Shaping a minibinder to a charged, loop-rich site on a TatD-related deoxyribonuclease

A surface made mostly of loops, with acidic and basic side chains interspersed among aromatic rings, poses a hard chemical problem. A binder must pair with polar groups already well served by water, without crowding like charges together. Here that surface belonged to a TatD-related deoxyribonuclease from Akkermansia, and the binder was a helical protein of 74 residues.

Target sequence: MIIDTHCHLASAQFDQSRRETYVQHALREGIDRMITLGARMDDWEANTAWARQFPGAVFCALGIHPDDAHDAPADWADQLFRKAQDVPLAAIGETGLDYFHGAPQGWETEQFHRLQQDLLERHFDLAERLGLNIVLHTRDRKGSASFEDALAIARNYAGRVRPVFHCFIGNTAQAMRIFDELDGMVSFTGVATFKNAPVVAETASWCPENRIMLETDSPYLSPEPLRGRMNEPAHLIHTARFIAAARGMNLEDLAHVTTRNAETFYNLGKV

Starting binder: MSYRDKVSLENAFDDVDLGYVSFNVEYFKEILRRFKGFGDALREVFEEYIEYASEWVPEEVIEEARKAVEEVLR

Modelled complex:
Amino acid sequence: MIIDTHCHLASAQFDQSRRETYVQHALREGIDRMITLGARMDDWEANTAWARQFPGAVFCALGIHPDDAHDAPADWADQLFRKAQDVPLAAIGETGLDYFHGAPQGWETEQFHRLQQDLLERHFDLAERLGLNIVLHTRDRKGSASFEDALAIARNYAGRVRPVFHCFIGNTAQAMRIFDELDGMVSFTGVATFKNAPVVAETASWCPENRIMLETDSPYLSPEPLRGRMNEPAHLIHTARFIAAARGMNLEDLAHVTTRNAETFYNLGKV
Amino acid sequence: MSYRDKVSLENAFDDVDLGYVSFNVEYFKEILRRFKGFGDALREVFEEYIEYASEWVPEEVIEEARKAVEEVLR
């Protein structure tokens, strides 16, 4: 059985009148657990409702995505802390740094990046306070500035808060920095199967067994052979088969390794 | 168009992966229909995205995608 460690089940792209269909579809393909990520205060309740509806199969993490840094209410951290008292969270996230989209109206680019960095530090503080790990998003148009800045911030919390760099698209040298400096993890999406992303396939093939997890990032990033279709947790099976083959592992061995890593990192308990 | 709507639209353009060998124009139109109410703003964000993507997206795919944008906006 395999865990989808990062998806957005509350997305409007999913037909919210058919939630059970998506979960049953995943179960049939051997995906027995999903972690859905909240990324804005206004989607937190929808994500926790998904976890409540499917106990033991759907879990949630909550945070504020860097793209929404300018819209975060001043008391968002206190509100999330209170919500964590009533709802078990697998992690803090999705949060991080996104230098791809430019700045919103009224913000200079560097000012907005500093706002995102301040927001990320506050998520690390909250994760430490709650005894939870953290899920990081990084993205750039060119280069690796968001990765470098996220790494620098995370380093201040080394030994106290472990991060996963979700949808990791970097090379082996960048992954080693995550492991060595942060005791961190990476998770791979269907991007590892993309013909135009051979570096990601190489990194997934190489990645140490104790550092690798799997995800869809659904509804986005459908793996081969499903490019050009909406993604869903059931499609993780294609990414898992590809990565297992690239690593010279059978599927069951990869599933065991990645499941154990996810259970430990997200504290999902042994079922 | 809000910043969040622009972000959503740019993420959707990335998700369809215009430079991919098997670009699916019907899926792209399905995505575009979610944003058709933005009119000229949709077109502006698309053309800005193409400036970024033109280094790796073939011209024939760009033209097919542009036609799809205009078709959806009609």
């Amino acid at each position: 059985m395999i865990i989808d460690t990062h998806c957005h089940l509350a997305s409007a792209q999913f037909d919210q009148s058919r939630r059970e269909t998506y979960v049953q579809h995943a179960l049939r393909e051997g995906i027995d657990r999903m972690i859905t990520l909240g990324a804005r205060m206004d989607d937190w309740e929808a994500n926790t409702a998904w976890a409540r509806q499917f106990p033991g199969a759907v879990f949630c993490a909550l945070g504020i995505h860097p793209d929404d840094a300018h819209d975060a209410p001043a008391d968002w951290a206190d509100q999330l802390f209170r919500k964590a008292q009533d709802v078990p969270l697998a992690a803090i996230g999705e949060t991080g740094l996104d230098y791809f989209h430019g700045a919103p109206q009224g913000w200079e680019t560097e000012q907005f990046h500093r706002l995102q960095q301040d927001l990320l530090e506050r998520h690390f503080d909250l994760a430490e306070r709650l005894g939870l790990n953290i899920v990081l998003h990084t993205r750039d148009r060119k280069g690796s500035a968001s990765f470098e800045d996220a790494l620098a911030i995370a380093r201040n919390y080394a030994g106290r808060v472990r991060p996963v760099f979700h949808c990791f698209i970097g090379n082996t040298a960048q992954a080693m920095r995550i492991f060595d400096e942060l005791d961190g993890m990476v998770s791979f999406t269907g991007v590892a199967t993309f013909k135009n992303a051979p570096v990601v396939a190489e990194t997934a093939s190489w990645c140490p067994e104790n550092r690798i997890m799997l995800e869809t990032d659904s509804p986005y990033l459908s793996p081969e052979p499903l490019r050009g279709r909406m993604n869903e947790p059931a499609h993780l099976i294609h990414t898992a088969r590809f990565i297992a083959a690239a690593r010279g592992m059978n599927l069951e061995d990869l599933a065991h390794v990645t499941t154990r890593n996810a259970e430990t990192f997200y504290n999902l308990g042994k079922v | 168009m809000s910043y969040r709507d622009k972000v959503s639209l740019e993420n959707a353009f990335d998700d369809v992966d215009l430079g991919y060998v098997s670009f699916n124009v019907e899926y792209f139109k399905e995505i575009l229909r979610r944003f058709k109410g933005f009119g000229d703003a949709l077109r502006e964000v698309f053309e800005e995205y193409i400036e970024y993507a033109s280094e790796w997206v073939p011209e024939e795919v760009i033209e097919e995608a542009r036609k799809a944008v205009e078709e959806v906006l009609r």

All structures and outcomes here were computed, not measured. The binder's first helix lay across the target's H101 and R139, and the following loop ran past the target's N196 and R227. Each variant was built on the best design so far and compared with it. Edited positions always belong to the binder.

1. V21D changed a loop valine that had no steady target contact. According to the structural model, it increased binding, and this variant became the best design so far. D21 only grazed the target's K195, so a loose attraction between opposite charges may have helped.

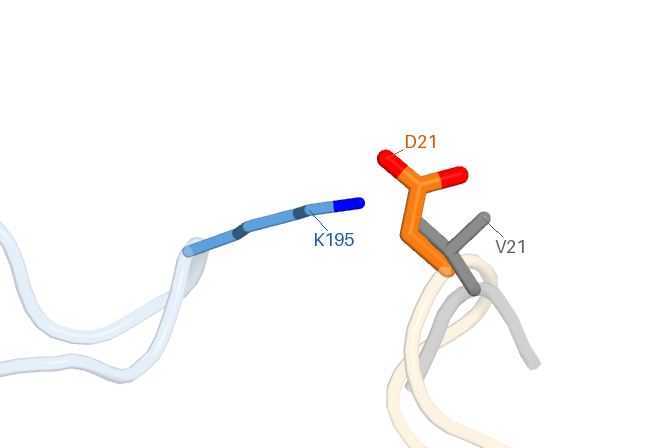
V21D beside the target's K195, with the old side chain gray, the new one orange and target residues blue. These views use one predicted model apiece and draw its polar contacts as dashes; only those that persist from model to model count as bonds in the text.

2. D17E+N24V+Y52K replaced an aspartate bonded to the target's N196 and R227, an asparagine against its G228, and a tyrosine against its F100 and R141. Once these edits were made, the predicted interaction was severely undermined. No reliable binding arrangement emerged. A lysine facing the target's R141 could have been repelled, but no edit was isolated.

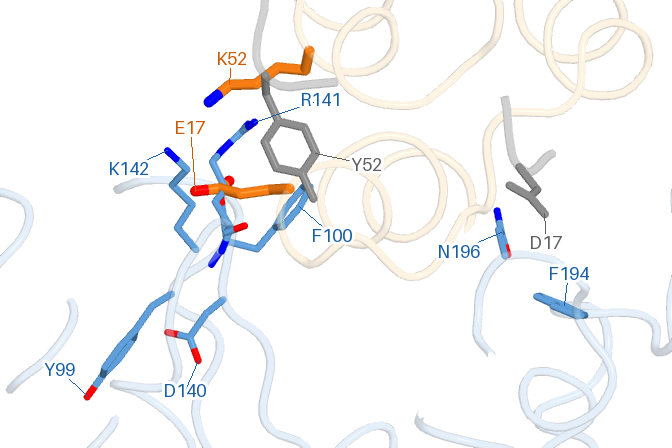
D17E and Y52K laid onto the earlier pose, near the target's F100, R141 and N196.

3. N24Y+R34M+Y49Q altered residues that met the target's G228, Q13 and, faintly, F100, respectively. Following these edits, the binder was predicted to bind less tightly. Y24 additionally reached the target's R227 and M34 stayed against its Q13, but binder E10 lost its salt bridge to the target's R141 and binder Y52 left its F100. Those losses may have outweighed the added packing.

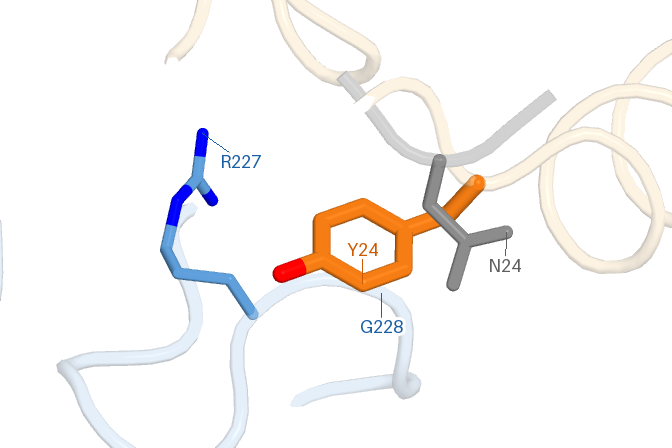
N24Y beside the target's R227 and G228.

4. Y27M replaced a second-helix ring resting on the target's G228 and R229. In terms of predicted binding, it made the binder inferior. M27 kept only the G228 contact, and binder D17 lost its bonds to the target's N196 and R227. A broad, rigid ring probably seated this region better than a flexible chain.

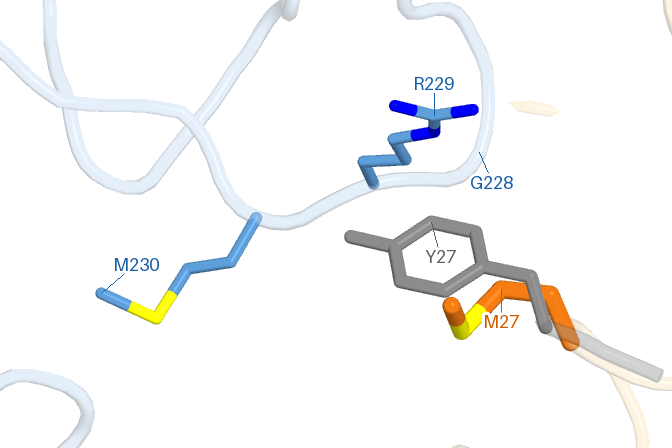
Y27M with the target's G228, R229 and M230.

5. R34D reversed the charge of a second-helix residue lying against the target's Q13. It rendered the modelled binder far less sticky toward the target. No dependable pose was found. Aspartate may have been too short or wrongly charged, though one lost contact hardly explained so large an effect.

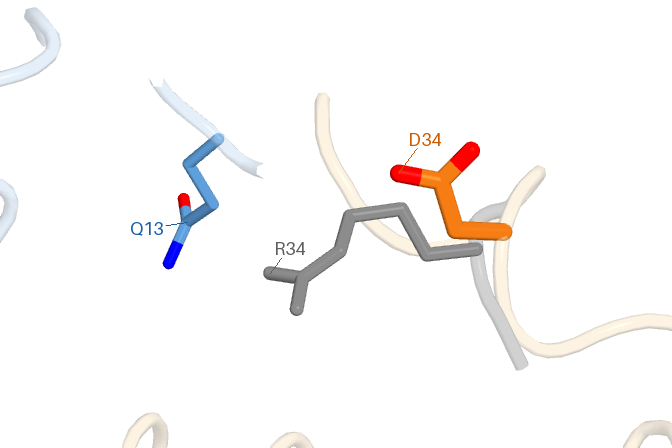
R34D laid onto the earlier pose, near the target's Q13.

6. V7A+D14N+D21N changed a valine against the target's D67 and H101, an aspartate paired with its R139, and the aspartate near its K195. Swapping these in was predicted to leave a much weaker binder. A7 no longer reached the target's D67, N14 hydrogen-bonded to its R139, and N21 lay against its K195 and N196. The smaller side chain at position 7 may have left a gap, but the blame could not be apportioned.

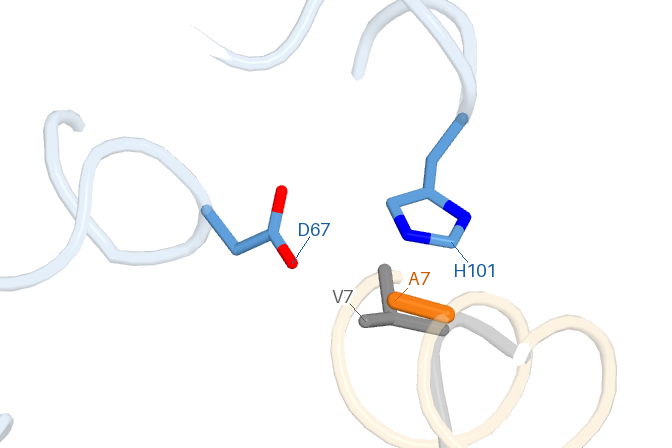
V7A with the target's D67 and H101.

7. D14Q replaced the first-helix aspartate that formed a salt bridge with the target's R139. The model indicated increased binding, and the edit was carried forward. Q14 rested against that arginine, while the backbones of binder L18 and Y20 gained hydrogen bonds to the target's N196. Binder D15 traded its contacts with the target's Y220 and L221 for a salt bridge with R227. The longer, neutral side chain perhaps let the neighbouring loop settle better.

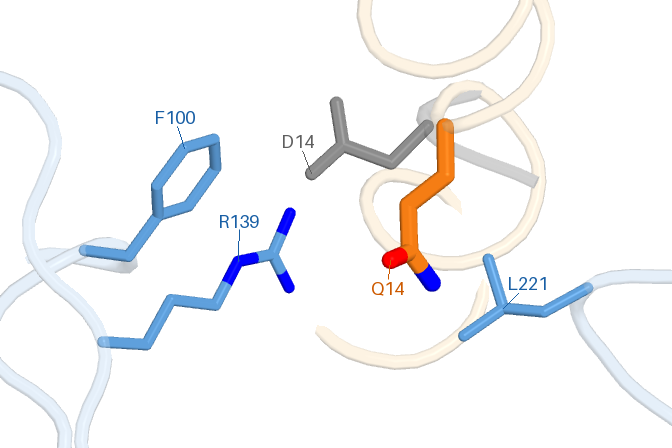
D14Q among the target's F100, R139 and L221.

8. A12G removed a methyl group from a first-helix residue with no steady target contact. With this edit made, the computed interaction was badly undermined. The binder had no convincing placement. Glycine favors helices much less than alanine does, so it may have loosened the main binding helix.

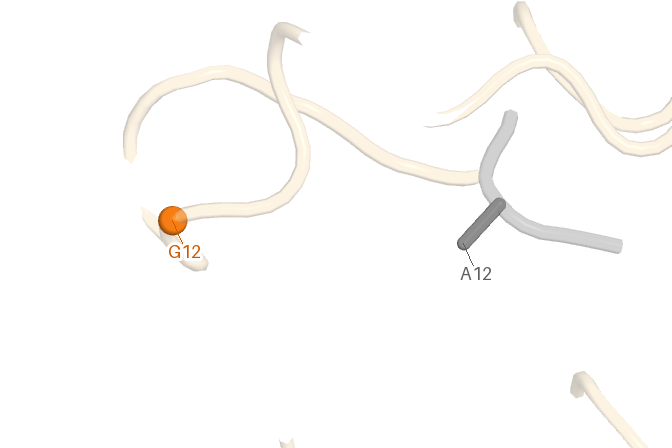
A12G laid onto the earlier pose, with no target residue close enough to draw.

9. R4T+D17N+R34Q removed an arginine that formed salt bridges with the target's D68 and D71 despite its nearby R40, along with residues brushing its N196 and Q13. Afterwards, the binder was expected to bind far less tightly. T4 scarcely reached the acids and Q34 had no steady contact, while N17 made a backbone hydrogen bond to the target's N196. The lost salt bridges were a plausible, though unisolated, cause.

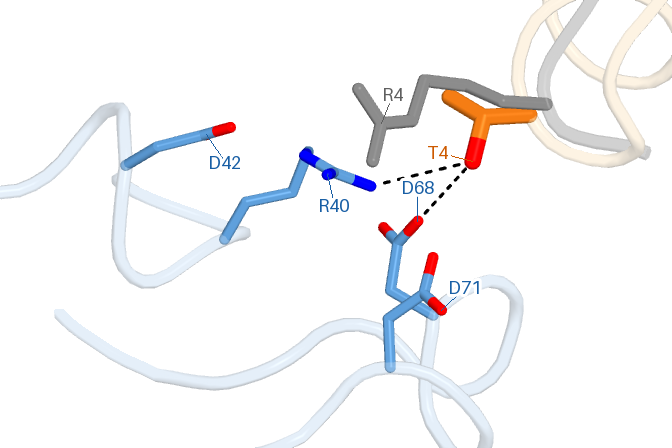
R4T with the target's R40, D42, D68 and D71.

10. Y3R+R4Q+L18R changed a tyrosine nestled among the target's H70, G102 to P104 and F112, the arginine paired with its D68 and D71, and a leucine whose backbone bonded to its N196. For binding, these edits presumably made the design far inferior. It adopted a different pose, with R3 and Q4 skimming another patch and R18 beside the target's like-charged R139. Losing adjacent anchors may have released the helix.

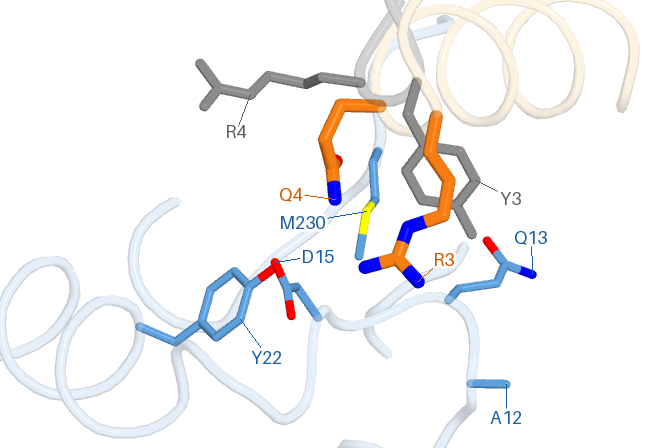
Y3R and R4Q, with the old binder laid onto the new pose, near the target's A12, Q13, D15, Y22 and M230.

11. N11D put a charge on a first-helix residue that hydrogen-bonded to the target's H101 and R139. It left the binder far less sticky in the prediction. No trustworthy pose resulted. In this sequence, repulsion from the target's nearby D67 may have outweighed attraction to its R139.

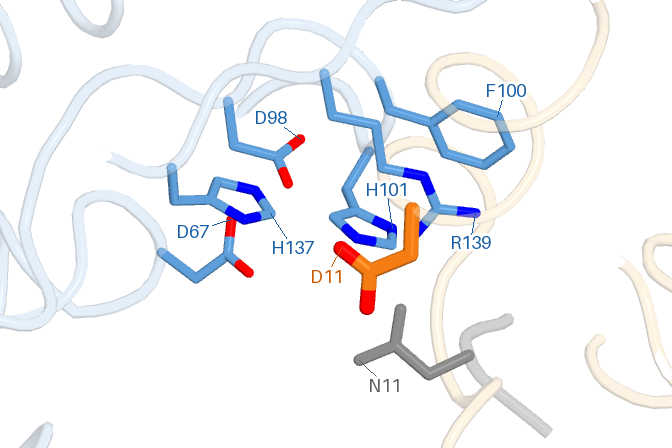
N11D laid onto the earlier pose, near the target's D67, H101 and R139.

12. D15F+Y20L+Y27I replaced an aspartate paired with the target's R227, a tyrosine against its N196, and the tyrosine on its G228 to M230. Swapping them in gave a much weaker predicted binder. F15 made no salt bridge, L20 hardly reached the target's N196, and I27 met only its G228. Binder D21 also lost its hydrogen bonds to that asparagine. Added hydrophobicity apparently could not replace these polar and aromatic contacts.

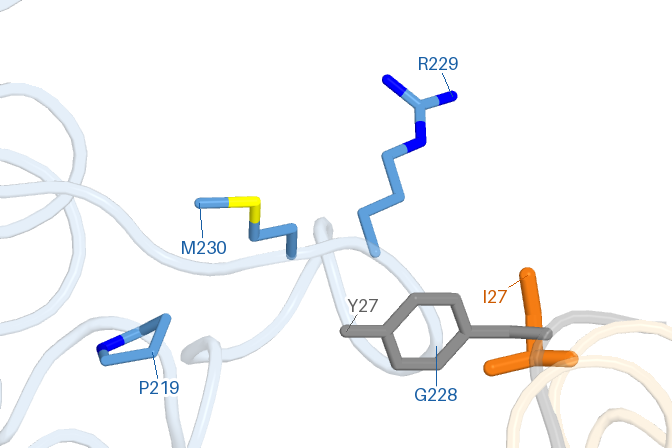
Y27I with the target's P219, G228, R229 and M230.

13. K6R exchanged a first-helix lysine that hydrogen-bonded to the backbone of the target's H101. According to the model, binding was essentially unaffected, and the edit was not kept. R6 retained that bond and added another to the backbone of the target's A103, while binder E10 left the target's F100. Either long, basic side chain seemed adequate.

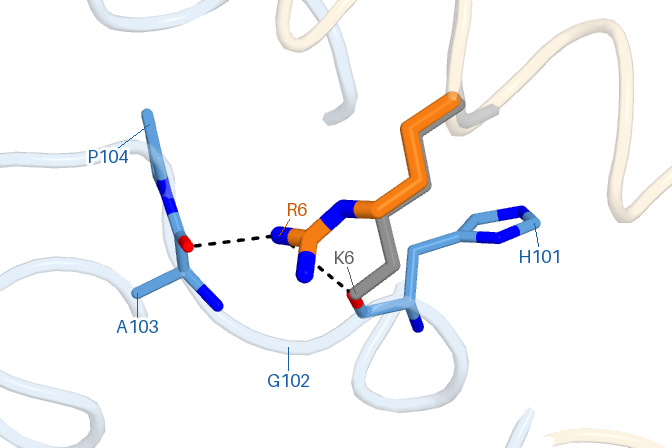
K6R beside the target's H101, G102, A103 and P104.

14. S22N enlarged a loop serine that hydrogen-bonded to the target's E224 and lay against its R227. Once it was made, the predicted interaction was weakened. N22 kept both contacts, but binder Y20 lost its backbone bond to the target's N196, and binder E10 and Q14 lost packing. The extra bulk may have shifted the loop.

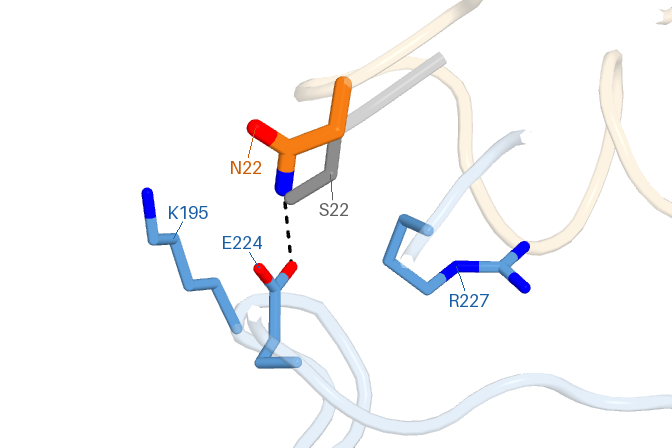
S22N with the target's K195, E224 and R227.

15. N11D+V16I+D17F changed the asparagine bonded to the target's H101 and R139, a valine without steady contact, and an aspartate grazing its N196. Following these edits, the binder was predicted to bind more tightly, and all three were carried forward. D11 bonded to the target's H101 and formed a salt bridge with its R139, despite the nearby D67. The I16 backbone bonded to the target's R227, binder D15 regained the target's Y220 and L221, and F17 had no steady contact. Since N11D alone had fared badly, context mattered. Removing the charge at position 17 may have made an extra acid on this helix tolerable.

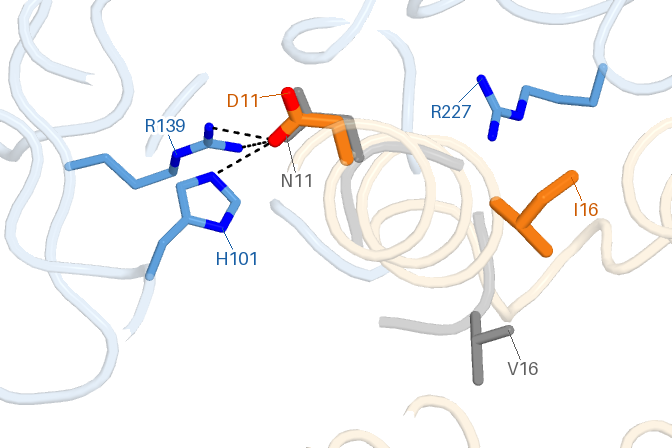
N11D and V16I with the target's H101, R139 and R227.

16. Y27W enlarged the ring resting on the target's G228 and R229. In terms of predicted binding, it was on par with the best design so far and was not kept. W27 lay against the target's R227 and G228, with gains and losses elsewhere. Given the result with methionine, this position seemed to prefer an aromatic ring.

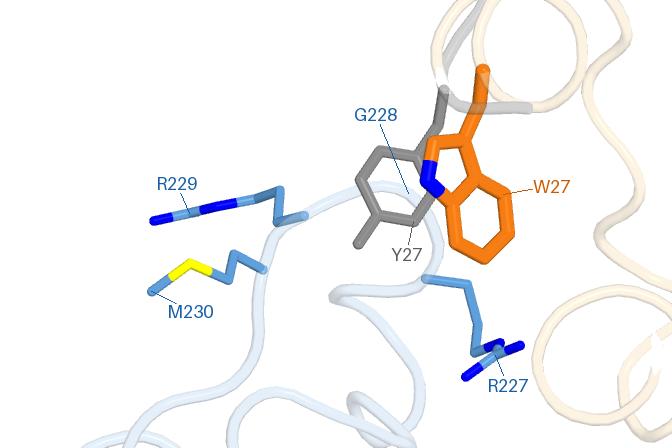
Y27W with the target's R227, G228, R229 and M230.

17. D11T removed the carboxylate that bonded to the target's H101 and R139 near its D67. It rendered the modelled binder about as sticky as before, so D11 stayed. T11 rested against the target's Y220, and binder D15 gained a salt bridge with the target's R227. These gains, with relief from repulsion, may have offset the lost bonds.

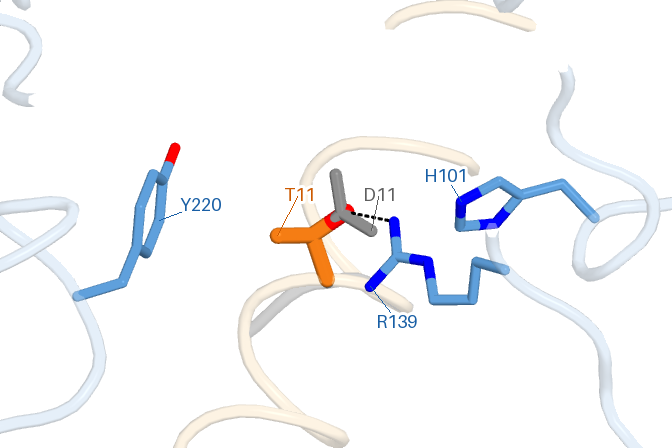
D11T with the target's H101, R139 and Y220.

The best design overall was variant 15, carrying N11D+D14Q+V16I+D17F+V21D. It had a confidently modelled interface and was predicted to bind far better than the start.

Final binder: MSYRDKVSLEDAFQDIFLGYDSFNVEYFKEILRRFKGFGDALREVFEEYIEYASEWVPEEVIEEARKAVEEVLR

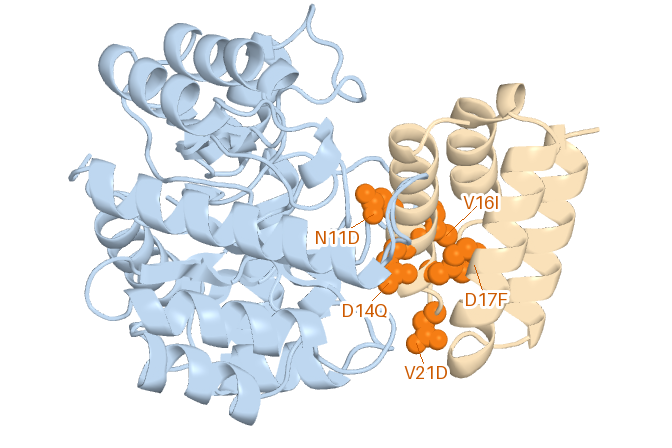
The final complex, with the target pale blue, the binder pale orange and side chains that differ from the start as orange spheres.

The predictions favored a first helix with aromatic Y3 against the target's H70 and G102 to P104, basic R4 among its D42, D68 and D71, and V7 against its H101, although these positions were changed only in combinations. Binder E10 paired with the target's R141 and binder Y52 covered its F100. Position 6 accepted lysine or arginine, position 14 preferred glutamine to aspartate, and position 11 accepted aspartate or threonine alongside I16 and F17.

Beyond that helix, the predictions favored backbone hydrogen bonds to the target's N196, an acid at binder position 21 near the target's K195, a small serine at 22 and an aromatic ring at 27. They disfavored glycine at 12, aspartate at 34, and aspartate at 11 without the accompanying edits. A salt bridge was not automatically a gain, so each charge was best judged together with its neighbours.